# Substitutions in a minibinder against a GCN5 family acetyltransferase

The starting design was a 71-residue minibinder that lay with its second strand and first helix against a GCN5 family acetyltransferase from Bacillota. Nothing was measured: the structures and outcomes described here were all computed predictions.

Target sequence (possibly one domain of the protein): MLYRLATPQDIPVLIELRKRQLIDEGSTPDTIIDNELNTFFERNFRDNSLVQWIVEEQDEIIATAGVIFYAFPPSYTNASGIKGYITNVYTHTSYRGQGLASALLDKLVSEAKKRHVPVLLLEASTMGKPVYQKYGFTEMDTWMIYRLNLSF

Starting binder sequence: SLASITKDDKGNFFVDDAPNLDTQEQPRVLLRLLERHRKEKEYLAEVVTEGDKEFVVLYDKDGNELDKEEV

Co-folded model of the target and the binder:
Amino acid sequence: MLYRLATPQDIPVLIELRKRQLIDEGSTPDTIIDNELNTFFERNFRDNSLVQWIVEEQDEIIATAGVIFYAFPPSYTNASGIKGYITNVYTHTSYRGQGLASALLDKLVSEAKKRHVPVLLLEASTMGKPVYQKYGFTEMDTWMIYRLNLSF
Amino acid sequence: SLASITKDDKGNFFVDDAPNLDTQEQPRVLLRLLERHRKEKEYLAEVVTEGDKEFVVLYDKDGNELDKEEV
Repeated sequence: MLYRLATPQDIPVLIELRKRQLIDEGSTPDTIIDNELNTFFERNFRDNSLVQWIVEEQDEIIATAGVIFYAFPPSYTNASGIKGYITNVYTHTSYRGQGLASALLDKLVSEAKKRHVPVLLLEASTMGKPVYQKYGFTEMDTWMIYRLNLSF
Repeated sequence: SLASITKDDKGNFFVDDAPNLDTQEQPRVLLRLLERHRKEKEYLAEVVTEGDKEFVVLYDKDGNELDKEEV
């Protein structure tokens, strides 16, 4: 298997993998989001806030994982205020259980270390949660959600 | 401006620096070349244009050419 960084030339495939991930996690694809995904990838590659790793095997991309670095207010434990948010994590069903997610996470952790970012956050799917716990992620109980019912 | 590649103990390849890999076909060609030359642990690679043709060229860690393939 070949592990490499994604580039802007990978955006069409990353859009398809993101949509596949969302569907596999239970989303109903009742709207077209391709332009929004394209704008997201273009902007975040251009400003170096997104680092996306991909795995190639047998002429296809079979796995991917990314991290977005974003600014949060500085604190006494994080003076820069920069955090990493792990997202766009997908492994083809035929390649699951082979340590691909762990190897991809190693690359994202290495990038966070290079950038002196002290914390990586994610929202785990039901299927992803055991993988992240085994890797060393712990649950946070301090996050709260308020859902706005926007009619637009 | 050579790409650097390492092979781990499980036989997986990692592109550690890739300033010149910029199309989806180039990484597929690179993987085929790497699969043919699994004796090395560290590799260099580049994309070379010869006339109107584009090649991925694979080297060992010392810069000796191991193989090449048209994209």

The binder's second strand paired with the target's N-terminal strand through backbone hydrogen bonds, from binder Phe13 to target Met1 and Tyr3 and from binder Val15 to Tyr3. Binder side chains covered this junction: Asn12 and Phe14 rested on target Tyr3, Phe13 and Val15 on Leu2, Phe14 also on Lys107, and Val15 also on Arg4.

From the binder's helix, Pro27 met target Arg4 and Leu31 met target Leu2. Binder Arg28 and Arg32 engaged target Asp59, while binder Glu35 sat near the similarly charged target Glu57. Each round began from the best design up to that point, called the current lead.

## 1. Thr23Asn and Arg28Tyr

Versus the starting design, the variant with Thr23Asn and Arg28Tyr was predicted to be a far weaker binder. Binder Thr23, in a loop, had only grazed target Gln9, whereas Arg28 had lain against target Asp59 and hydrogen-bonded to its backbone. Losing an arginine beside an acidic loop may have mattered, but the variant could not be placed reliably and neither substitution was tested alone. Both were dropped.

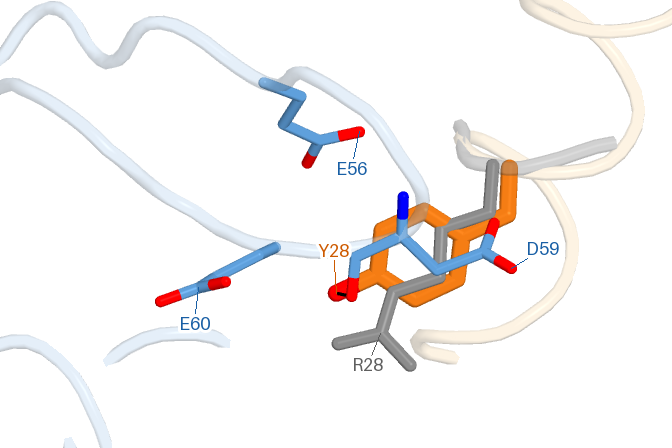
Arg28Tyr, with the old side chain in gray, the new one in orange and target Glu56, Asp59 and Glu60 in blue. Only one of the repeated predictions is pictured each time, with dashes for its possible hydrogen bonds; the discussion ignores those that don't recur across predictions.

## 2. Pro27Tyr

Introduced into the binder, Pro27Tyr improved the predicted affinity. Both residues packed against target Arg4 from the first helix, but new hydrogen bonds appeared nearby, from the backbone of binder Asp22 to target Thr7 and from binder Gln24 to target Asp10. An aromatic ring offers arginine a broad face, and removing proline may have let the helix and preceding loop settle closer. This variant became the current lead.

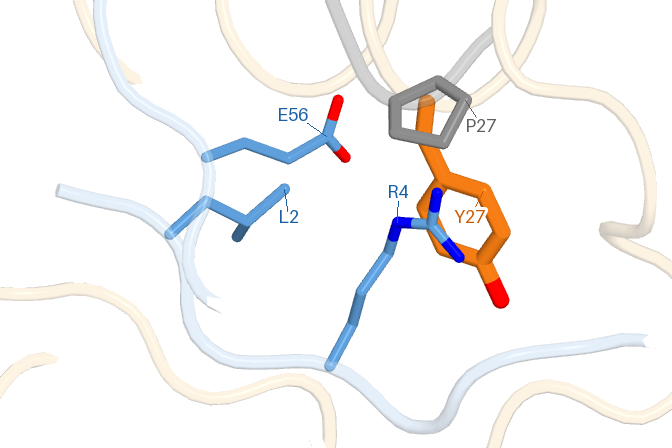
Pro27Tyr beside target Leu2, Arg4 and Glu56.

## 3. Arg28Leu

The computed verdict on Arg28Leu was detrimental. Leucine still lay against target Asp59, as the arginine had, but binder Gln24 lost its hydrogen bond to target Asp10. A positive side chain probably suited this acidic patch better than a hydrocarbon, and Arg28 was kept.

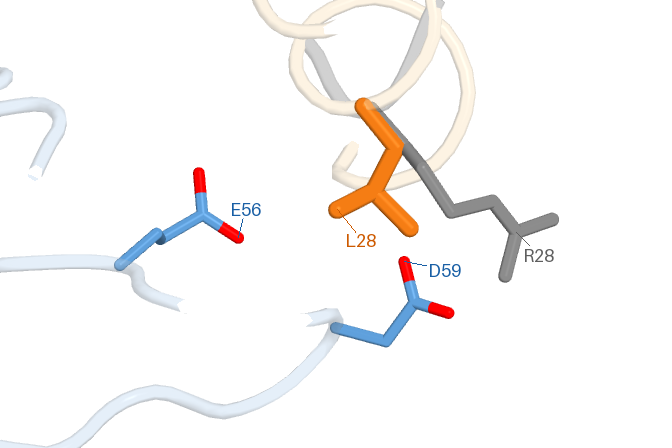
Arg28Leu beside target Glu56 and Asp59.

## 4. Tyr27Arg and Arg36Lys

Against the current lead, the variant with Tyr27Arg and Arg36Lys was expected to bind more weakly. Binder Arg27 formed a salt bridge with target Glu56 but pressed its positive charge against target Arg4. Both hydrogen bonds gained in round 2 disappeared, as did the packing of binder Val15 on Arg4. Position 36, further along the helix, had no lasting target contact with either residue, so position 27 was the likelier, though unproven, cause. Neither substitution was retained.

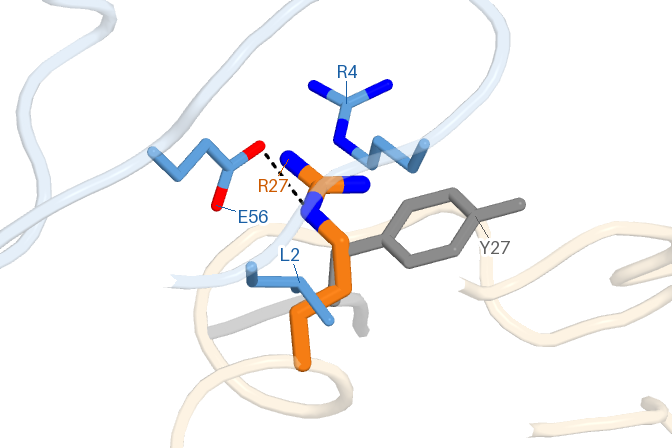
Tyr27Arg with target Leu2, Arg4 and Glu56.

## 5. Asp22Gly

Placed in the binder's loop, Asp22Gly compromised the modelled affinity. Aspartate had hydrogen-bonded to target Thr7 through both backbone and side chain, and glycine kept only the backbone bond. That loss, perhaps with added loop flexibility, could explain the result. The current lead stood.

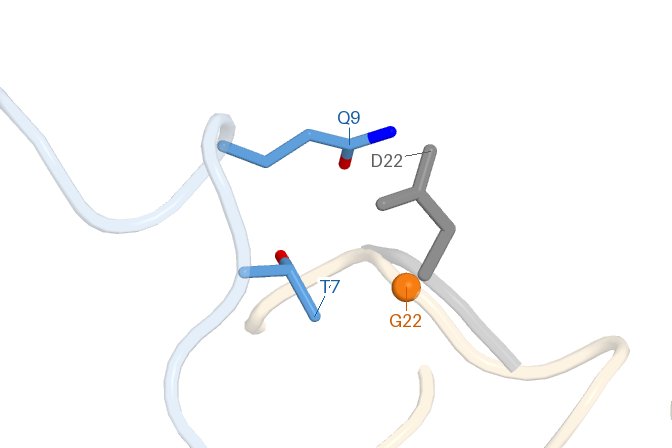
Asp22Gly next to target Thr7 and Gln9.

## 6. Gln26Glu

Gln26Glu was judged inconsequential for predicted binding. Neither residue at this helix position held a steady contact with the target, so the added charge presumably had little to act on. It was not carried forward.

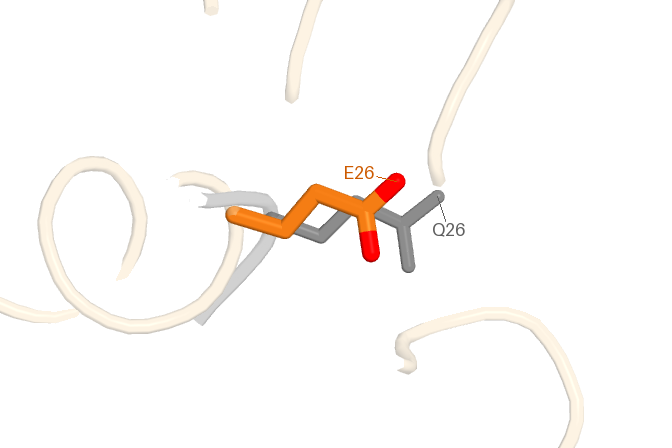
Gln26Glu, with no target residue near enough to be drawn.

## 7. Gln24Gly

Compared with the current lead, the Gln24Gly variant was predicted to bind about equally well. Glutamine, in the first helix, had hydrogen-bonded to target Asp10, while glycine merely brushed target Arg4 and Glu56. The bond apparently contributed little, as is common when water can replace a polar partner. Gln24 stayed.

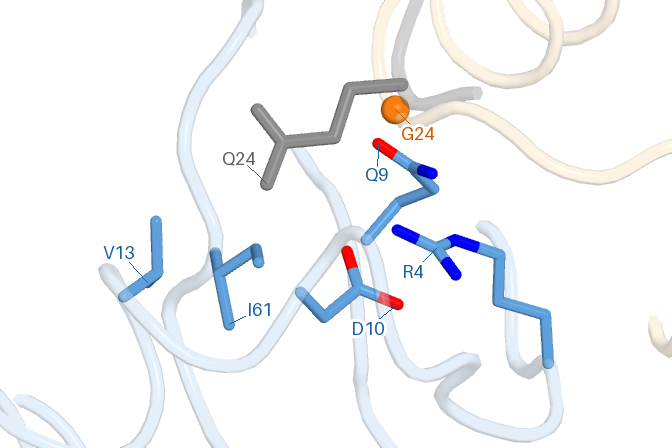
Gln24Gly among target Arg4, Gln9, Asp10, Val13 and Ile61.

## 8. Asp22Ile

Introducing Asp22Ile lowered the computed affinity. Isoleucine preserved the loop's backbone bond to target Thr7 and added packing against target Gln9, but could not make aspartate's side-chain bond to Thr7. The new packing seemed insufficient compensation, and the substitution was dropped.

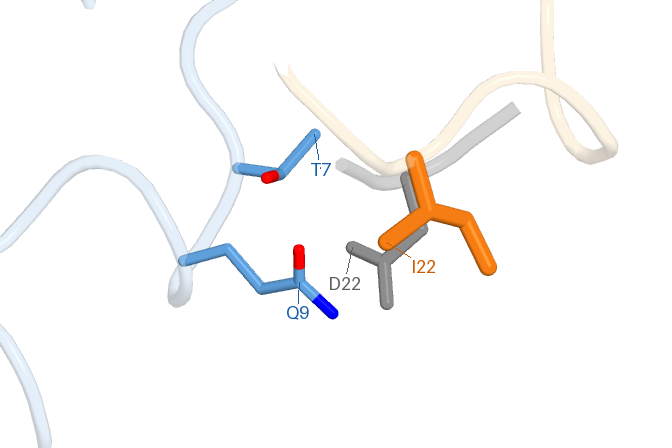
Asp22Ile next to target Thr7 and Gln9.

## 9. Phe13Leu and Asp22Met

The predicted verdict on Phe13Leu with Asp22Met was strongly detrimental. Binder Phe13 had paired with the backbone of target Met1 and Tyr3 and rested on Leu2, while binder Asp22 had held target Thr7. The variant had no dependable placement, so its contacts could not be read. Strand and loop may both have been disturbed, but their shares could not be separated. Neither substitution was kept.

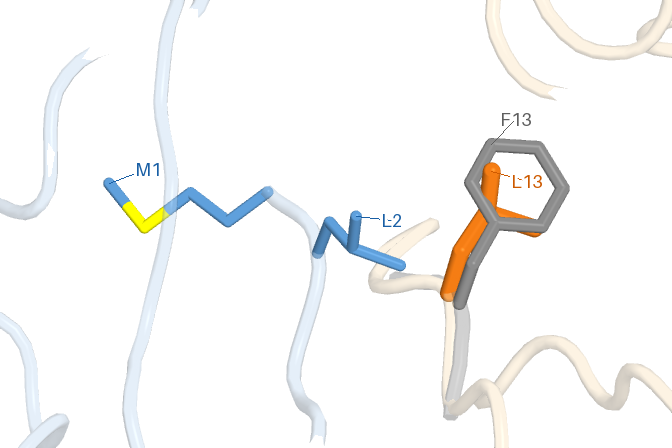
Phe13Leu beside target Met1 and Leu2.

## 10. Asp22Leu

Versus the current lead, the Asp22Leu variant was modelled as the weaker binder. Like glycine and isoleucine, leucine retained the backbone bond to target Thr7 and gave up the side-chain bond. The shared result suggested that aspartate's polar group was useful in this loop, and the current lead was unchanged.

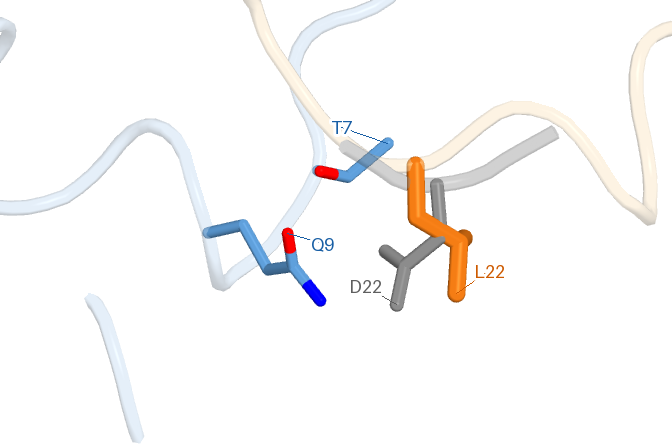
Asp22Leu next to target Thr7 and Gln9.

## 11. Gln24Tyr

Built into the binder, Gln24Tyr reduced the expected affinity. Tyrosine maintained a hydrogen bond to target Asp10 and added packing against Asp10, Val13 and Ile61. These contacts did not explain the decline, although fitting a bulky ring here may have carried a cost. Gln24 was retained.

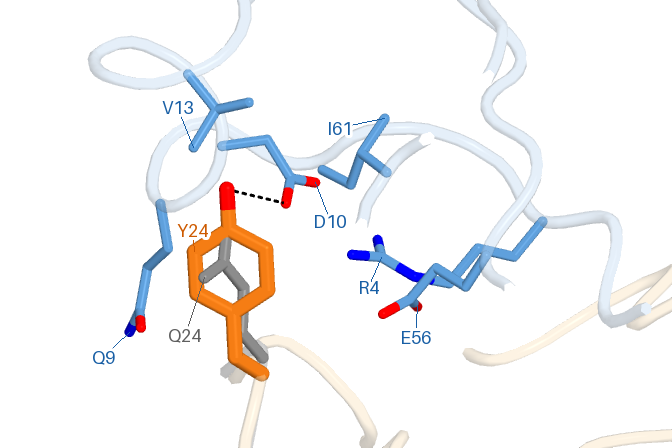
Gln24Tyr among target Arg4, Gln9, Asp10, Val13, Glu56 and Ile61.

## 12. Leu21Thr

Leu21Thr came out as highly detrimental to predicted binding. Binder Leu21, in the loop, had made only glancing contact with target Thr7, yet the threonine variant could not be positioned with confidence. So slight a contact did not account for the effect; leucine may instead have supported the loop's shape. It stayed in place.

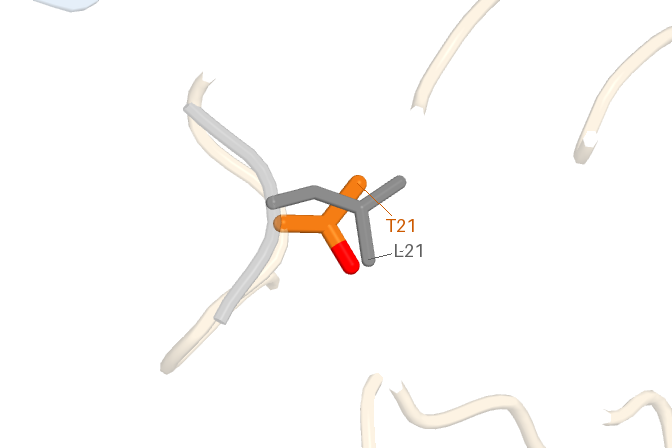
Leu21Thr, with no target residue close enough to appear.

## 13. Asp22Thr and Leu31Tyr

Relative to the current lead, the variant with Asp22Thr and Leu31Tyr was predicted to be a far stronger binder. In the helix, Leu31 had touched only target Leu2. Tyr31 packed against both Met1 and Leu2 and hydrogen-bonded to the Met1 backbone and to target Glu57, a combination open to a ring tipped with a hydroxyl.

In the loop, Thr22 kept only the backbone bond to target Thr7, like the earlier replacements there. The contacts therefore pointed toward Tyr31, although no variant isolated it. Both substitutions passed into the current lead.

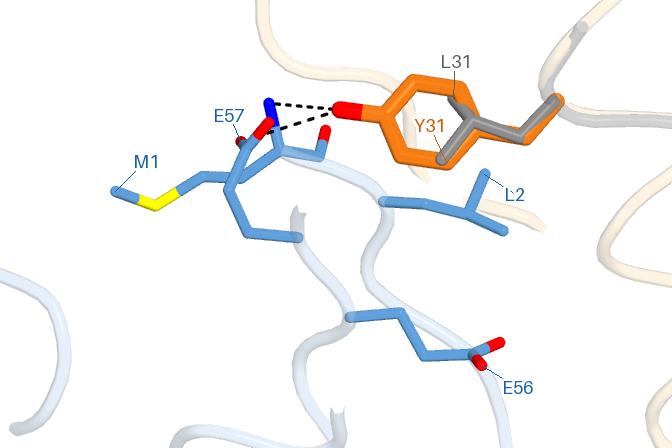
Leu31Tyr with target Met1, Leu2, Glu56 and Glu57.

## 14. Asp16Glu

Introduced into the binder's second strand, Asp16Glu roughly conserved the predicted affinity. Both acids formed a salt bridge with target Lys107, whose flexible side chain could presumably accommodate either length. The substitution was not adopted.

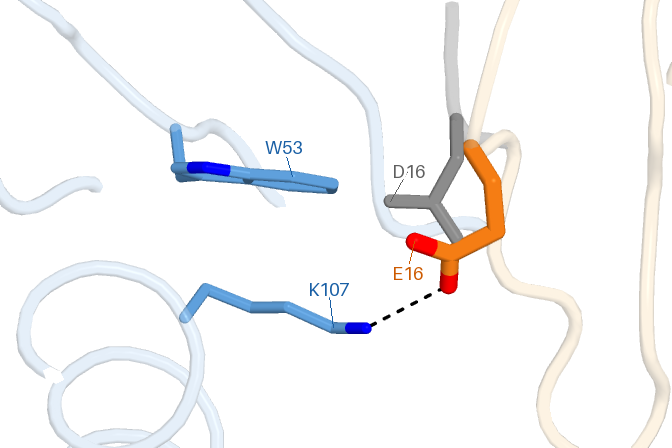
Asp16Glu near target Trp53 and Lys107.

## 15. Phe14Gln and Tyr31Trp

The computed verdict on Phe14Gln with Tyr31Trp was severely detrimental. In the strand, Gln14 still lay on target Tyr3 and reached Trp53, but replaced phenylalanine's packing against Lys107 with a hydrogen bond. Binder Asp16 lost its salt bridge to that lysine.

In the helix, Trp31 packed against target Met1, Leu2 and Glu57 without tyrosine's hydrogen bonds. The missing ring at 14, the missing hydroxyl at 31, or both could have been responsible. The pair was discarded.

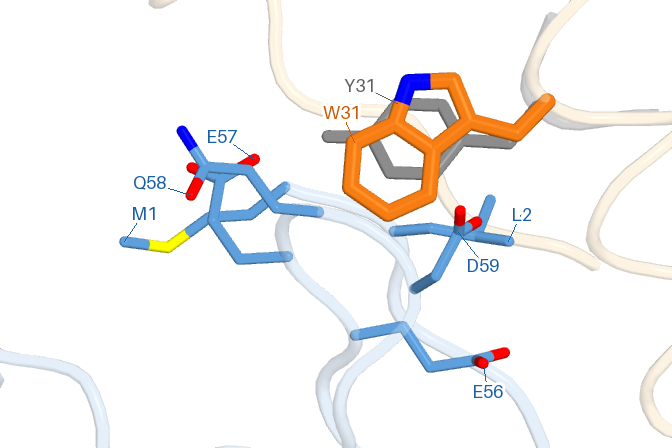
Tyr31Trp with target Met1, Leu2, Glu56, Glu57, Gln58 and Asp59.

## 16. Asn12Val

Against the current lead, the Asn12Val variant was expected to be the weaker binder. Asparagine, in the second strand, had rested on target Tyr3 and hydrogen-bonded to the backbone of Met1. Valine touched both residues but could not supply that bond, suggesting that a polar group was worth more here than extra packing. Asn12 remained.

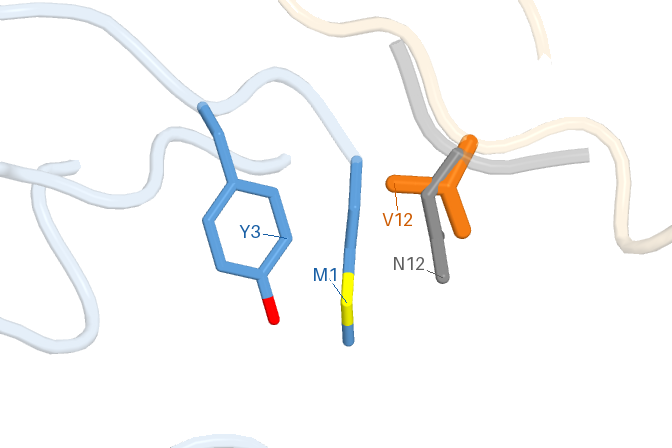
Asn12Val beside target Met1 and Tyr3.

## 17. Asp16Ala

With Asp16Ala in the binder, the modelled affinity was about the same. Alanine gave up the salt bridge to target Lys107 and made no persistent contact in its place. Together with round 14, this implied that the bridge was dispensable. The current lead kept Asp16.

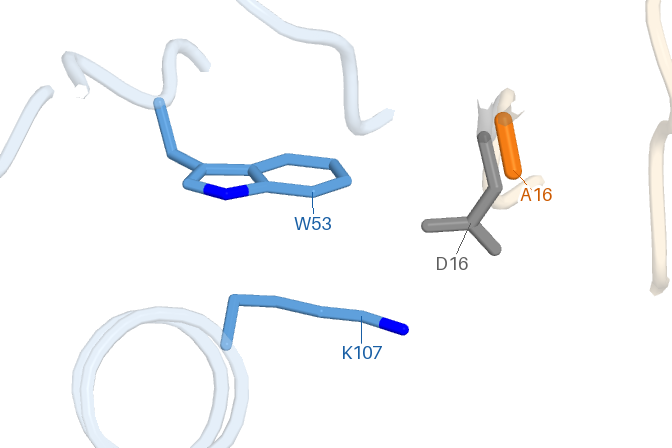
Asp16Ala near target Trp53 and Lys107.

## 18. Phe13Met

Phe13Met was rated strongly detrimental to predicted binding. The strand's backbone bonds to target Met1 and Tyr3 survived, but binder Tyr31 lost both its packing and its hydrogen bond with Met1. Phe13 had no side-chain packing on the target in the current lead, so its ring may have acted indirectly, by holding Tyr31 and Met1 in position. It was retained.

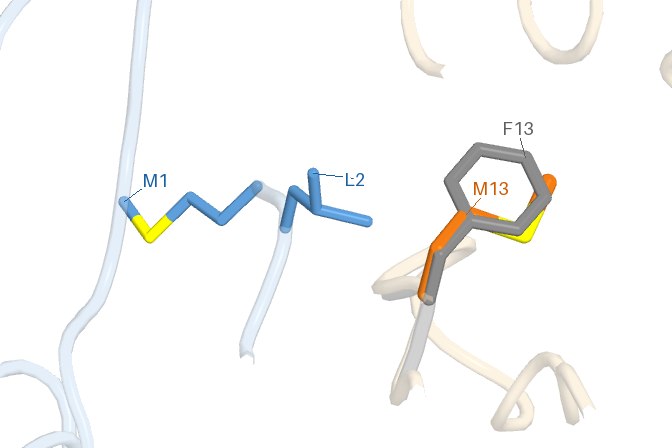
Phe13Met beside target Met1 and Leu2.

## 19. Gln24Glu

Versus the current lead, the Gln24Glu variant was predicted to bind far more weakly. Glutamate gained a salt bridge to target Arg4, but lost glutamine's hydrogen bond to Asp10 and brought a negative charge close to target Asp10 and Glu56. Since glycine had shed the same bond with little effect, repulsion was the more plausible cause. The substitution was dropped.

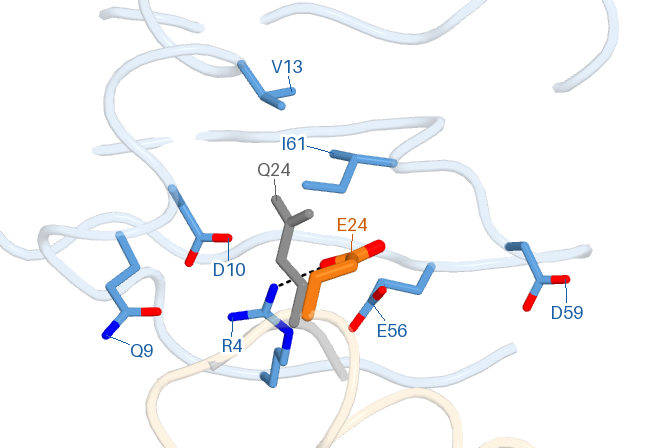
Gln24Glu among target residues including Arg4, Asp10, Glu56 and Asp59.

## The final design and what the target wants

The best design overall came from round 13. It carried Asp22Thr, Pro27Tyr and Leu31Tyr, had a confidently modelled interface, and was predicted to bind far better than the start.

Final binder sequence: SLASITKDDKGNFFVDDAPNLTTQEQYRVLYRLLERHRKEKEYLAEVVTEGDKEFVVLYDKDGNELDKEEV

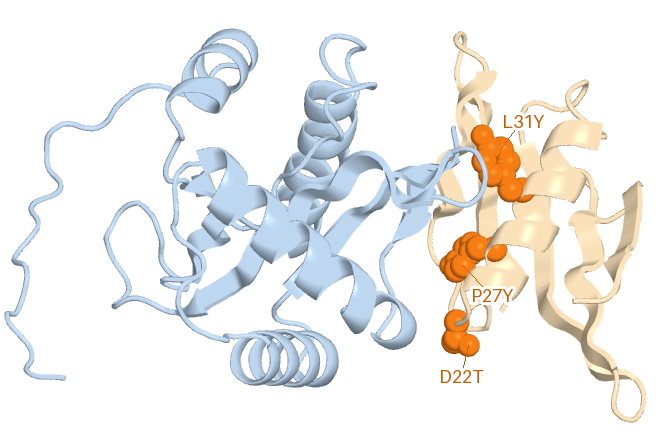
The final complex, with the target in pale blue, the binder in pale orange and side chains that differ from the start as orange spheres.

The predictions favored a binder strand paired with the target's N-terminal strand through Phe13 and Val15, with a hydrogen-bonding Asn12 and a phenylalanine ring at 13. Phe14 covered target Tyr3 and Lys107, although it was never replaced alone. In the helix, they favored tyrosine at 27 against target Arg4 and arginine at 28 beside target Asp59. Tyrosine at 31 probably helped by combining packing with hydrogen bonds around target Met1, Leu2 and Glu57.

In the binder's loop, the predictions favored keeping Leu21. Position 22 held target Thr7, and there glycine, isoleucine and leucine fared worse than aspartate, while threonine's own effect remained unknown. Binder positions 16 and 26 tolerated the substitutions tried. Position 24 accepted glutamine or glycine, but the predictions argued against a bulky ring and especially against a negative charge near target Asp10 and Glu56. A positive charge at binder position 27, next to target Arg4, also appeared best avoided.